# Mutations in a minibinder against a PemK/MazF family toxin

The target was a bacterial type II toxin-antitoxin system toxin of the PemK/MazF family.

Target sequence: MAEIRQGELYWCDLGEDDMRPVVVLQNDVVNASRLQTVIVAALTTKLGRSRAPGNVLLDLSEGDLPKQSVVNVSQIFTVHRDQLQTHIGQLSLIRVQQLLDGLWVLLEPRSLP

Starting binder sequence: SRARAERIEAQINAARFELLGLLRQLYDAREAAERRGDDPDDDPVVRDLEERIRRVKERSERLLRELAAQ

Structure prediction before any mutation:
């Protein structure tokens, strides 16, 4: 397996005939370690999902994706490295930061009104 | 220069904190609209927050390009 890097896009086997693009979220220090699991976010071509706060609408052809997509930060998976199949492309550091900020808004401790 | 790069980095960090605040407000505004029985996609507060988020993201992208040119 080639070295996996943060922001890379892969076709991912999610089981039960569910093959979708995912983006690698974990940093490259972790990617270079012996850890065999990878934290990823799923992508969708349902572009209306871009209205959910924190999701990121990608530009046409961004990341060499075959269809315009949204990164869904609310669909996070831990997968084994072997579930990452065909490499598609890579998102920029700017996009990775947007995804991580979007994810943080969903996870951060908050005081209720 | 190093001083310019440090100033640009500070602006990027400030924009990221602004973005986080706007995203929190957007999440809350969408939930409030749903609780009222309104369509959050048509809510004027939601739409205003979305535009402000777009502008902050554009500013962050400009700042990152400026930093890369240093």
């Amino acid at each position: 397996m080639a070295e996996i890097r943060q922001g890379e896009l892969y076709w991912c086997d999610l089981g039960e005939d569910d093959m979708r693009p995912v983006v690698v979220l974990q940093n490259d220090v972790v990617n270079a370690s012996r850890l065999q699991t990878v934290i990823v976010a799923a992508l969708t071509t349902k572009l209306g999902r871009s209205r959910a706060p924190g999701n990121v609408l990608l530009d046409l052809s961004e990341g060499d994706l075959p269809k315009q997509s949204v990164v869904n930060v609310s669909q996070i998976f831990t997968v084994h490295r072997d579930q990452l199949q065909t490499h598609i492309g890579q998102l920029s550091l700017i996009r990775v930061q947007q995804l991580l900020d979007g994810l943080w808004v969903l996870l951060e401790p908050r005081s209720l009104p | 220069s190093r001083a310019r790069a440090e100033r640009i980095e500070a602006q990027i960090n400030a924009a990221r904190f602004e973005l986080l605040g706007l995203l929190r407000q957007l999440y809350d505004a969408r939930e409030a609209a749903e609780r009222r029985g309104d369509d959050p996609d048509d809510d004027p507060v939601v739409r205003d927050l979305e535009e402000r988020i777009r502008r902050v993201k554009e500013r962050s992208e400009r700042l990152l390009r400026e930093l890369a040119a240093q």

All structures and binding effects were predicted by computer, and none was measured.

## E61D

Provided E61D was present, the binder's hold on the target was predicted to loosen. In the binder's second helix, E61 had rested against target I94 and hydrogen-bonded to target Q98. Aspartate only grazed I94 and lost that bond, probably because it is one carbon shorter. The starting design remained the running best.

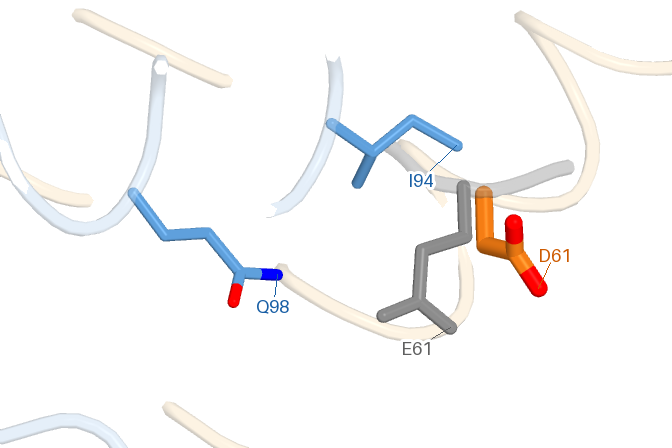
E61D beside target I94 and Q98, with the old side chain in gray, the new one in orange and target residues in blue. Here and below, any dashes link polar atoms that lie close in one sampled model; a bond that most other predictions lack is treated as absent in the text.

## L23A

L23A likely made a much poorer binder than the running best. L23, in the first helix, had lain against target V105. With alanine, no reliable bound arrangement emerged, suggesting that this nonpolar contact helped seat the binder.

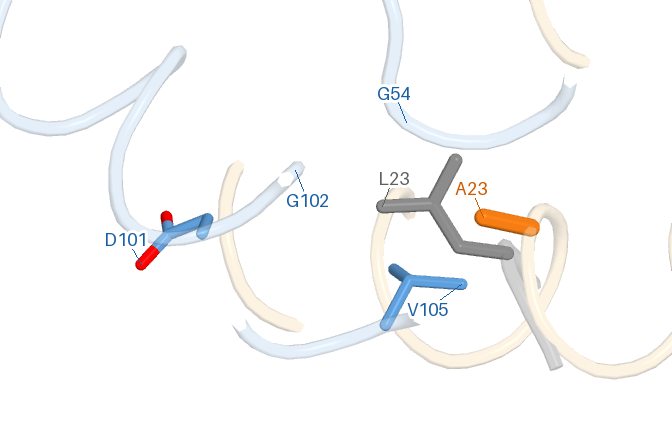
L23A near target G54, D101, G102 and V105.

## Y27L/S60Q

The binder with Y27L/S60Q was predicted to outbind the running best. In the first helix, Y27 had contacted target P53, whereas leucine reached the nonpolar V105 and L106 as well. In the second helix, S60 had lacked a steady partner, while the longer glutamine met target I94 and hydrogen-bonded to Q98.

Binder E61 gave up those same two partners, and binder K57 gained a hydrogen bond to the target's N55 backbone. Either mutation could have driven the gain, and both were carried forward.

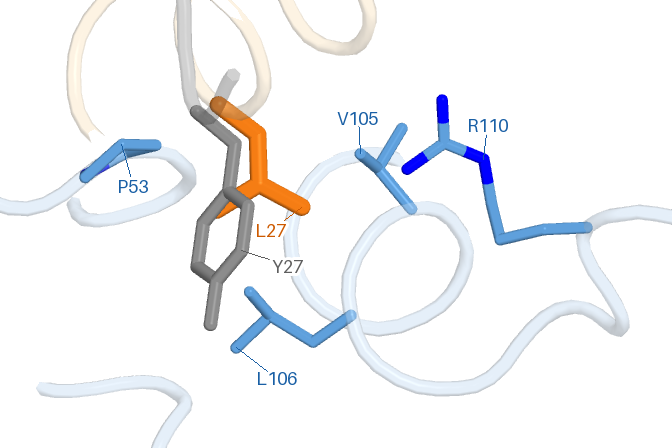
Y27L among target P53, V105, L106 and R110.

## K57Y/E61Y

With K57Y/E61Y present, the modelled hold loosened. Y57 retained lysine's contact with target Q98 but lost the bond to the N55 backbone. E61, by now salt-bridged to target R95, became a tyrosine that lay against target I94 and R95 and hydrogen-bonded to E62 and R95. These new contacts apparently did not repay the lost interactions.

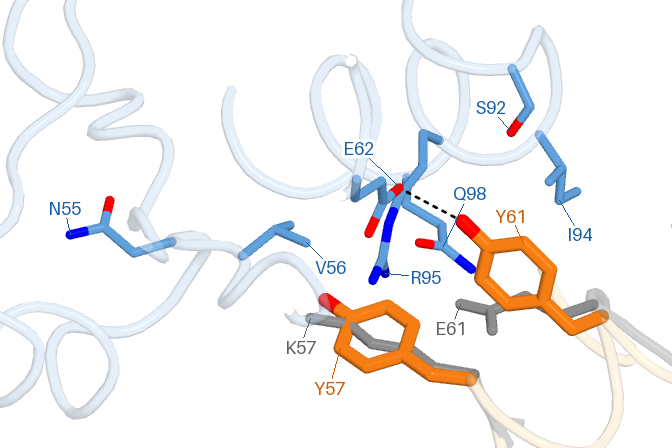
K57Y and E61Y near target N55, E62, I94, R95 and Q98.

## L20A/E61R

L20A/E61R gave what was likely a far poorer binder than the running best. In the first helix, L20 had leaned on target D101, but alanine merely brushed V105. R61 replaced the salt bridge to target R95 with two neighboring positive charges. Lost packing and repulsion were both plausible causes.

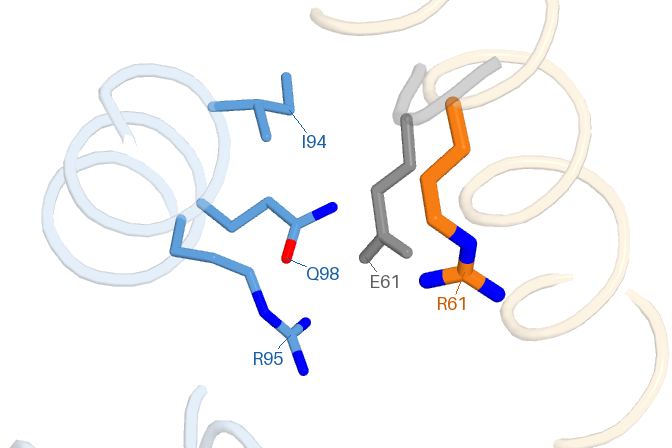
E61R beside target I94, R95 and Q98.

## R24D

The binder with R24D was expected to underperform the running best. R24, in the first helix, had lain along target V105 and E108, forming a salt bridge with the latter. Aspartate found a new bridge to target R110, but lost the packing and put a negative charge near E108. The site seemed better suited to a long, positive side chain.

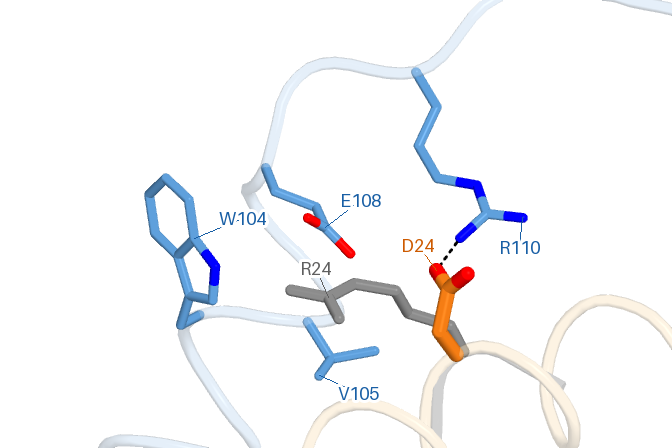
R24D near target W104, V105, E108 and R110.

## L23F/L26V

Provided L23F/L26V was present, the predicted hold weakened sharply. Both first-helix positions kept their target partners, V105 for F23 and P53 for V26, while binder R24 lost V105 and binder K57 lost Q98. The retained contacts did little to explain so large a drop, though a bulky ring or a helix-disfavoring valine might have disturbed the fit.

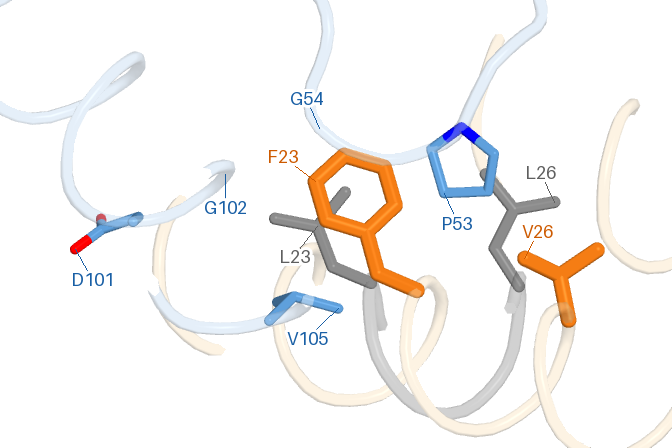
L23F and L26V near target P53, G54, G102 and V105.

## L23K/D28L

With L23K/D28L, the design was likely a much poorer binder than the running best. K23 still met target V105, but brought a charge to that nonpolar contact. In the same helix, L28 hardly reached target R110, which had been aspartate's salt-bridge partner. The binder shifted on the target and lost contacts along both helices, and either mutation could have been responsible.

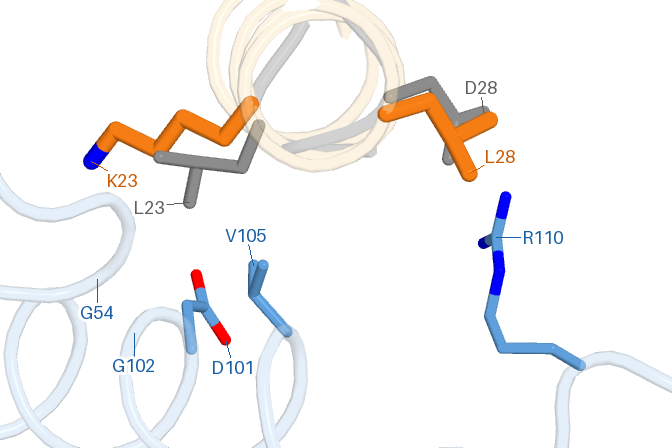
L23K and D28L near target D101, V105 and R110.

## I12V/E61Y

The I12V/E61Y binder fell short of the running best in the prediction. Position 12, in the first helix, only skimmed target I94 with either side chain. Y61 again traded the salt bridge to target R95 for hydrogen bonds and packing, and binder K57 lost its bond to target N55. Two setbacks with E61Y cast suspicion on it, though it was never tested alone.

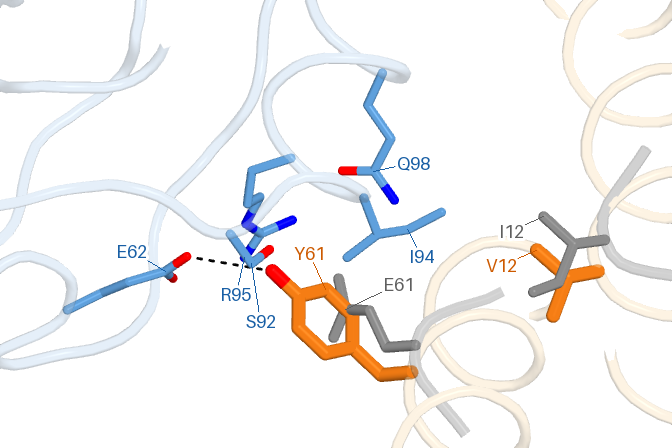
I12V and E61Y near target E62, I94, R95 and Q98.

## L23Y

With L23Y in place, the binder's hold was predicted to loosen greatly. Tyrosine kept leucine's contact with target V105 and added G54 and G102, but binder R16 and R24 lost their packing against target D101 and V105, respectively. A ring pressed against these glycines may have left the neighboring side chains less able to settle.

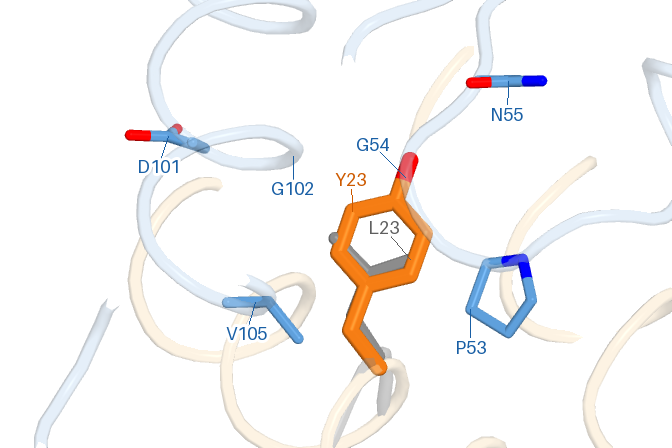
L23Y among target P53, G54, D101, G102 and V105.

## L27Y/E61S

L27Y/E61S likely yielded a poorer binder than the running best. The restored tyrosine touched target P53 and L106 but missed V105, which leucine had reached. S61 had no lasting partner, so the salt bridge to target R95 disappeared. Each loss could have contributed.

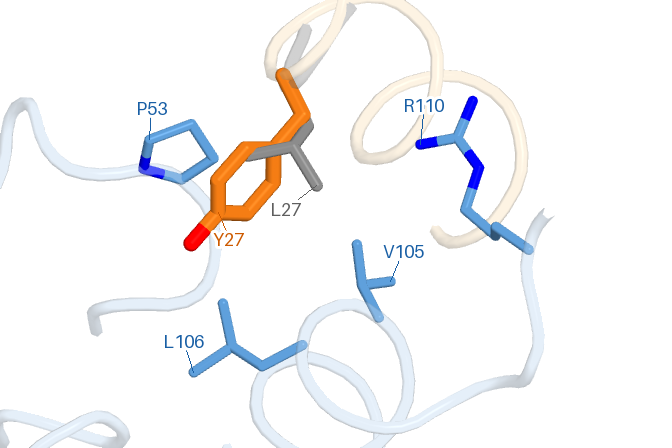
L27Y beside target P53, V105, L106 and R110.

## R16W/L27Y

The binder with R16W/L27Y was computed to underperform the running best by a wide margin. In the first helix, W16 kept arginine's contacts with target Q97 and D101, but offered D101 a neutral hydrogen bond instead of a salt bridge. Y27 again missed target V105.

Despite some new first-helix packing, binder K57 and Q60 lost their hydrogen bonds to target N55 and Q98. The larger drop than with L27Y/E61S hinted that R16 mattered, without isolating it.

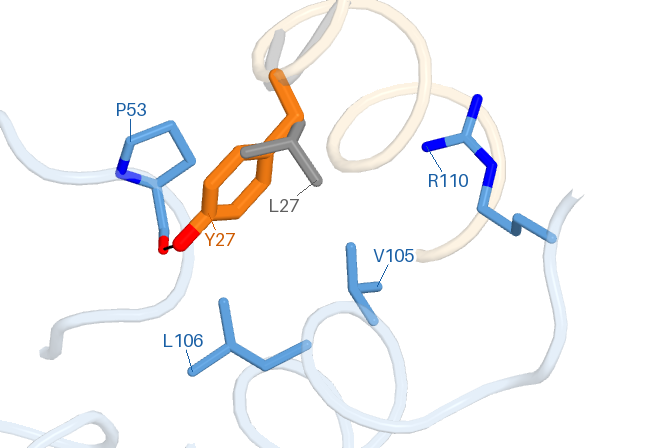
L27Y near target P53, V105, L106 and R110.

## L23A with L27 and Q60 in place

Provided L23A was present, the modelled hold loosened, though less severely than in the starting design. Alanine still touched target V105, but binder R24, E50 and K57 each lost an interaction. L27 and Q60 may have helped keep the binder seated, yet leucine remained preferable at 23.

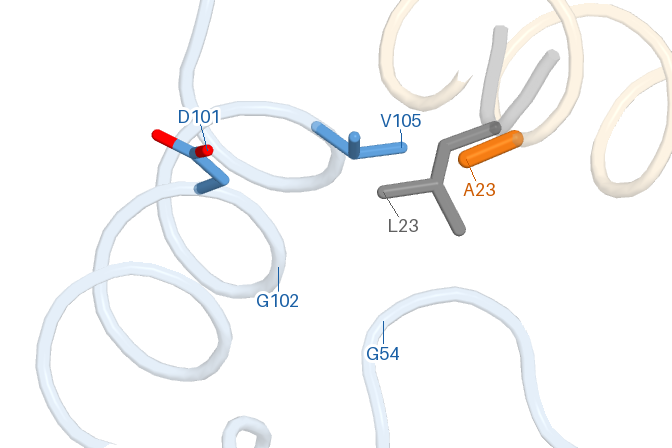
L23A beside target G54, D101, G102 and V105.

## K57Q/Q60N

K57Q/Q60N likely made a poorer binder than the running best. Q57 lost the bond to the target's N55 backbone and scarcely met Q98. N60 kept neither of glutamine's target partners, I94 and Q98, and binder E61 lost its bridge to R95. Both replacements were shorter, suggesting that this face of the second helix needed reach.

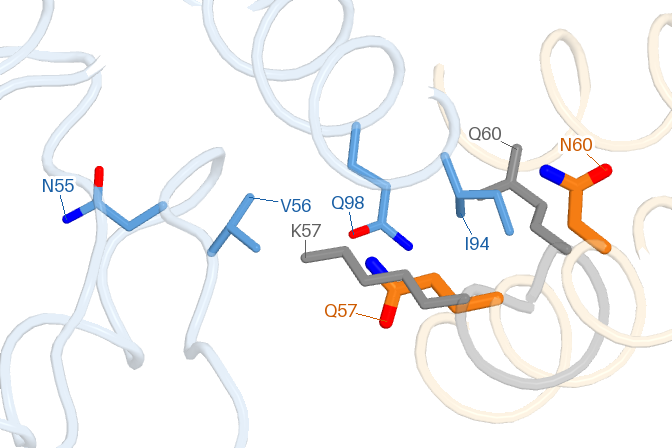
K57Q and Q60N near target N55, V56, I94 and Q98.

## L26H/K57M

The binder with L26H/K57M was predicted to outbind the running best. Where leucine had rested on target P53, H26 only lightly touched R51, A52 and P53. M57 gave up lysine's bond to target N55, but lay against V56 and Q98 and made a backbone hydrogen bond with Q98. Its long, uncharged side chain may have suited that partly nonpolar surface.

Binder R30 also gained packing and a backbone hydrogen bond with target R51, and binder L23 reached D101. Both mutations were carried forward, their separate effects unresolved.

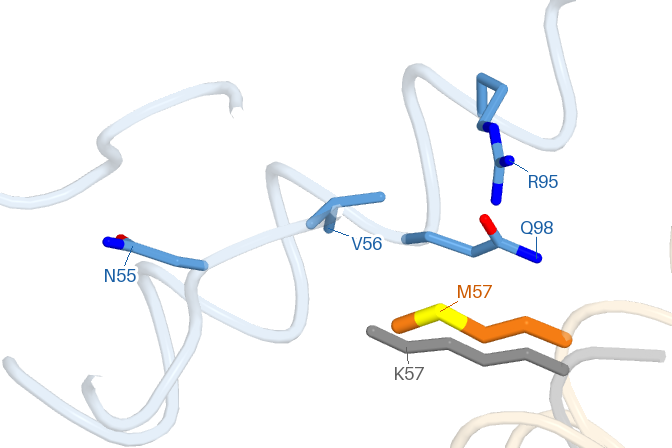
K57M among target N55, V56, R95 and Q98.

## E50S

With E50S present, the hold was expected to loosen. E50, in the second helix, had lain against target R51 and formed a salt bridge with it, while the short, neutral serine did neither. Binder R30 and D41 also lost interactions with R51, suggesting that glutamate had held this arginine in place for its other partners.

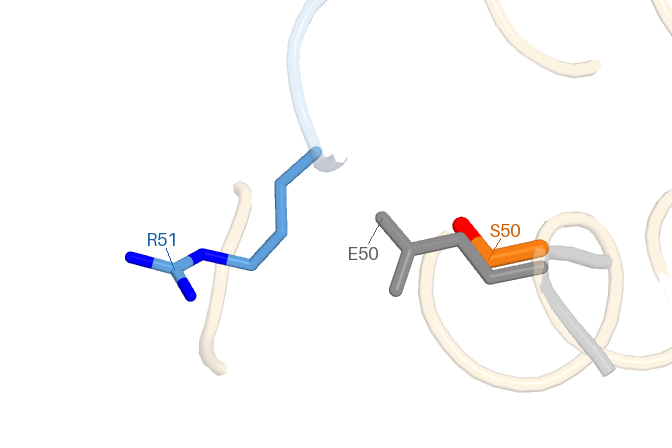
E50S beside target R51.

## L23V/D41N

L23V/D41N likely produced a poorer binder than the running best. The shorter V23 kept target V105 but lost D101. In the loop between the binder's helices, N41 preserved aspartate's packing and backbone hydrogen bond with target R51, but had no charge for the salt bridge. Either loss could have outweighed the firmer contact that binder H26 made with target P53.

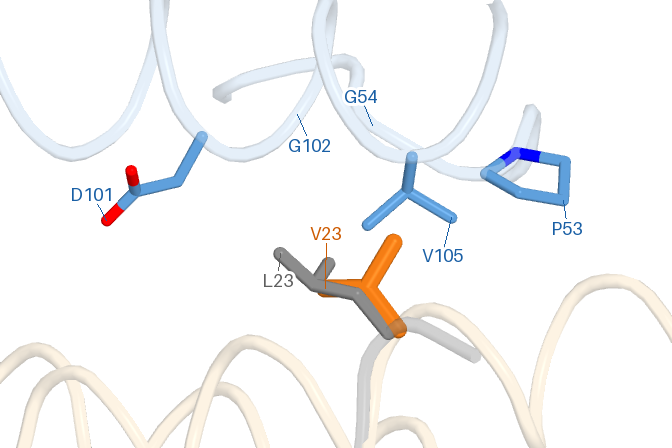
L23V near target P53, G54, D101, G102 and V105.

## L23I/L27I

The L23I/L27I binder was predicted to fall far below the running best. L23 had contacted target D101 and V105, and L27 had contacted P53, but with two isoleucines the binding arrangement became uncertain. Isoleucine matches leucine in size but branches closer to the backbone, which may have spoiled the fit at either site.

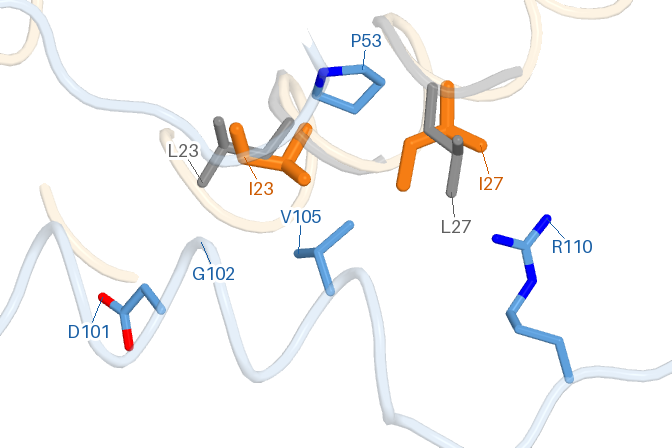
L23I and L27I, laid onto the earlier design's pose, near target P53, D101, G102, V105 and R110.

## L64Y

Provided L64Y was present, the binder's hold was predicted to tighten. Near the end of the second helix, L64 had contacted target I94 alone, while tyrosine covered both L93 and I94. The broader ring probably buried more of this nonpolar patch, and the mutation was kept.

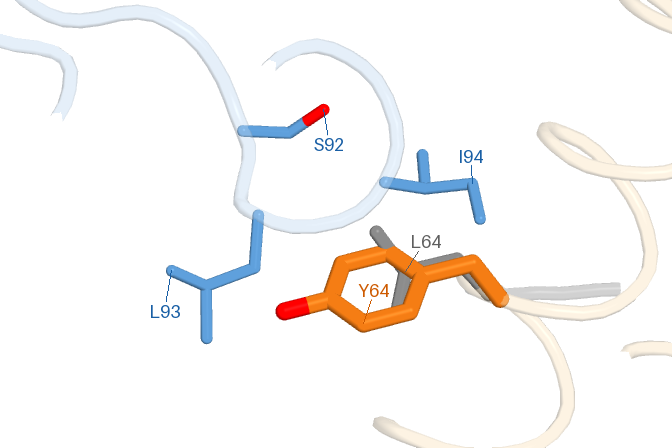
L64Y beside target S92, L93 and I94.

## The resulting design

The best design overall carried L26H/Y27L/K57M/S60Q/L64Y. It had a confidently modelled interface and was predicted to bind far better than the start.

Final binder sequence: SRARAERIEAQINAARFELLGLLRQHLDAREAAERRGDDPDDDPVVRDLEERIRRVMERQERLYRELAAQ

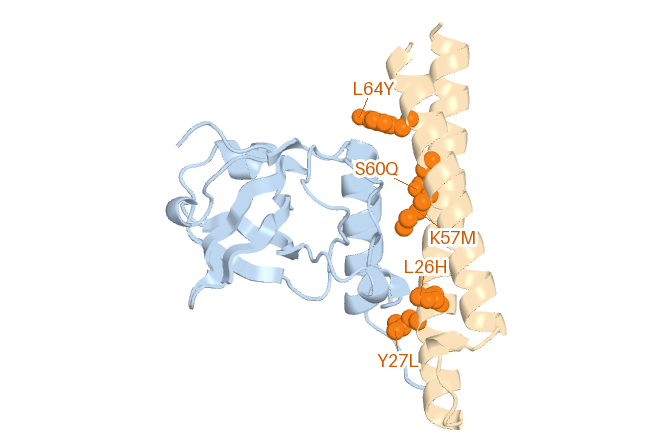
The final complex, with the target in pale blue, the binder in pale orange and side chains that differ from the start as orange spheres.

## What this target wants from a binder

On the binder's first helix, the predictions favored leucine at 23, against target D101 and V105. Both smaller alanine and larger tyrosine fared worse there, as did every paired mutation that replaced it. The best design also set L20 against target D101, and H26 and L27 against P53, though these positions were only changed in pairs.

On the second helix, the predictions favored side chains with reach: methionine at 57 by target Q98, glutamine at 60 by I94 and Q98, and tyrosine at 64 over L93 and I94. Only the tyrosine's benefit was shown alone.

Around these contacts, they favored complementary charges. Binder R24 with target E108 and binder E50 with target R51 had support from single mutations, as did keeping E61, which ended up bridging target R95. Binder R16, D28 and D41 paired with target D101, R110 and R51, respectively, on less direct evidence.

The modelled outcomes argued against removing or reversing these charges, shortening the second helix's contact residues, or changing the shape of L23. Extra bulk was favored at position 64, but extra contacts alone did not guarantee better predicted binding.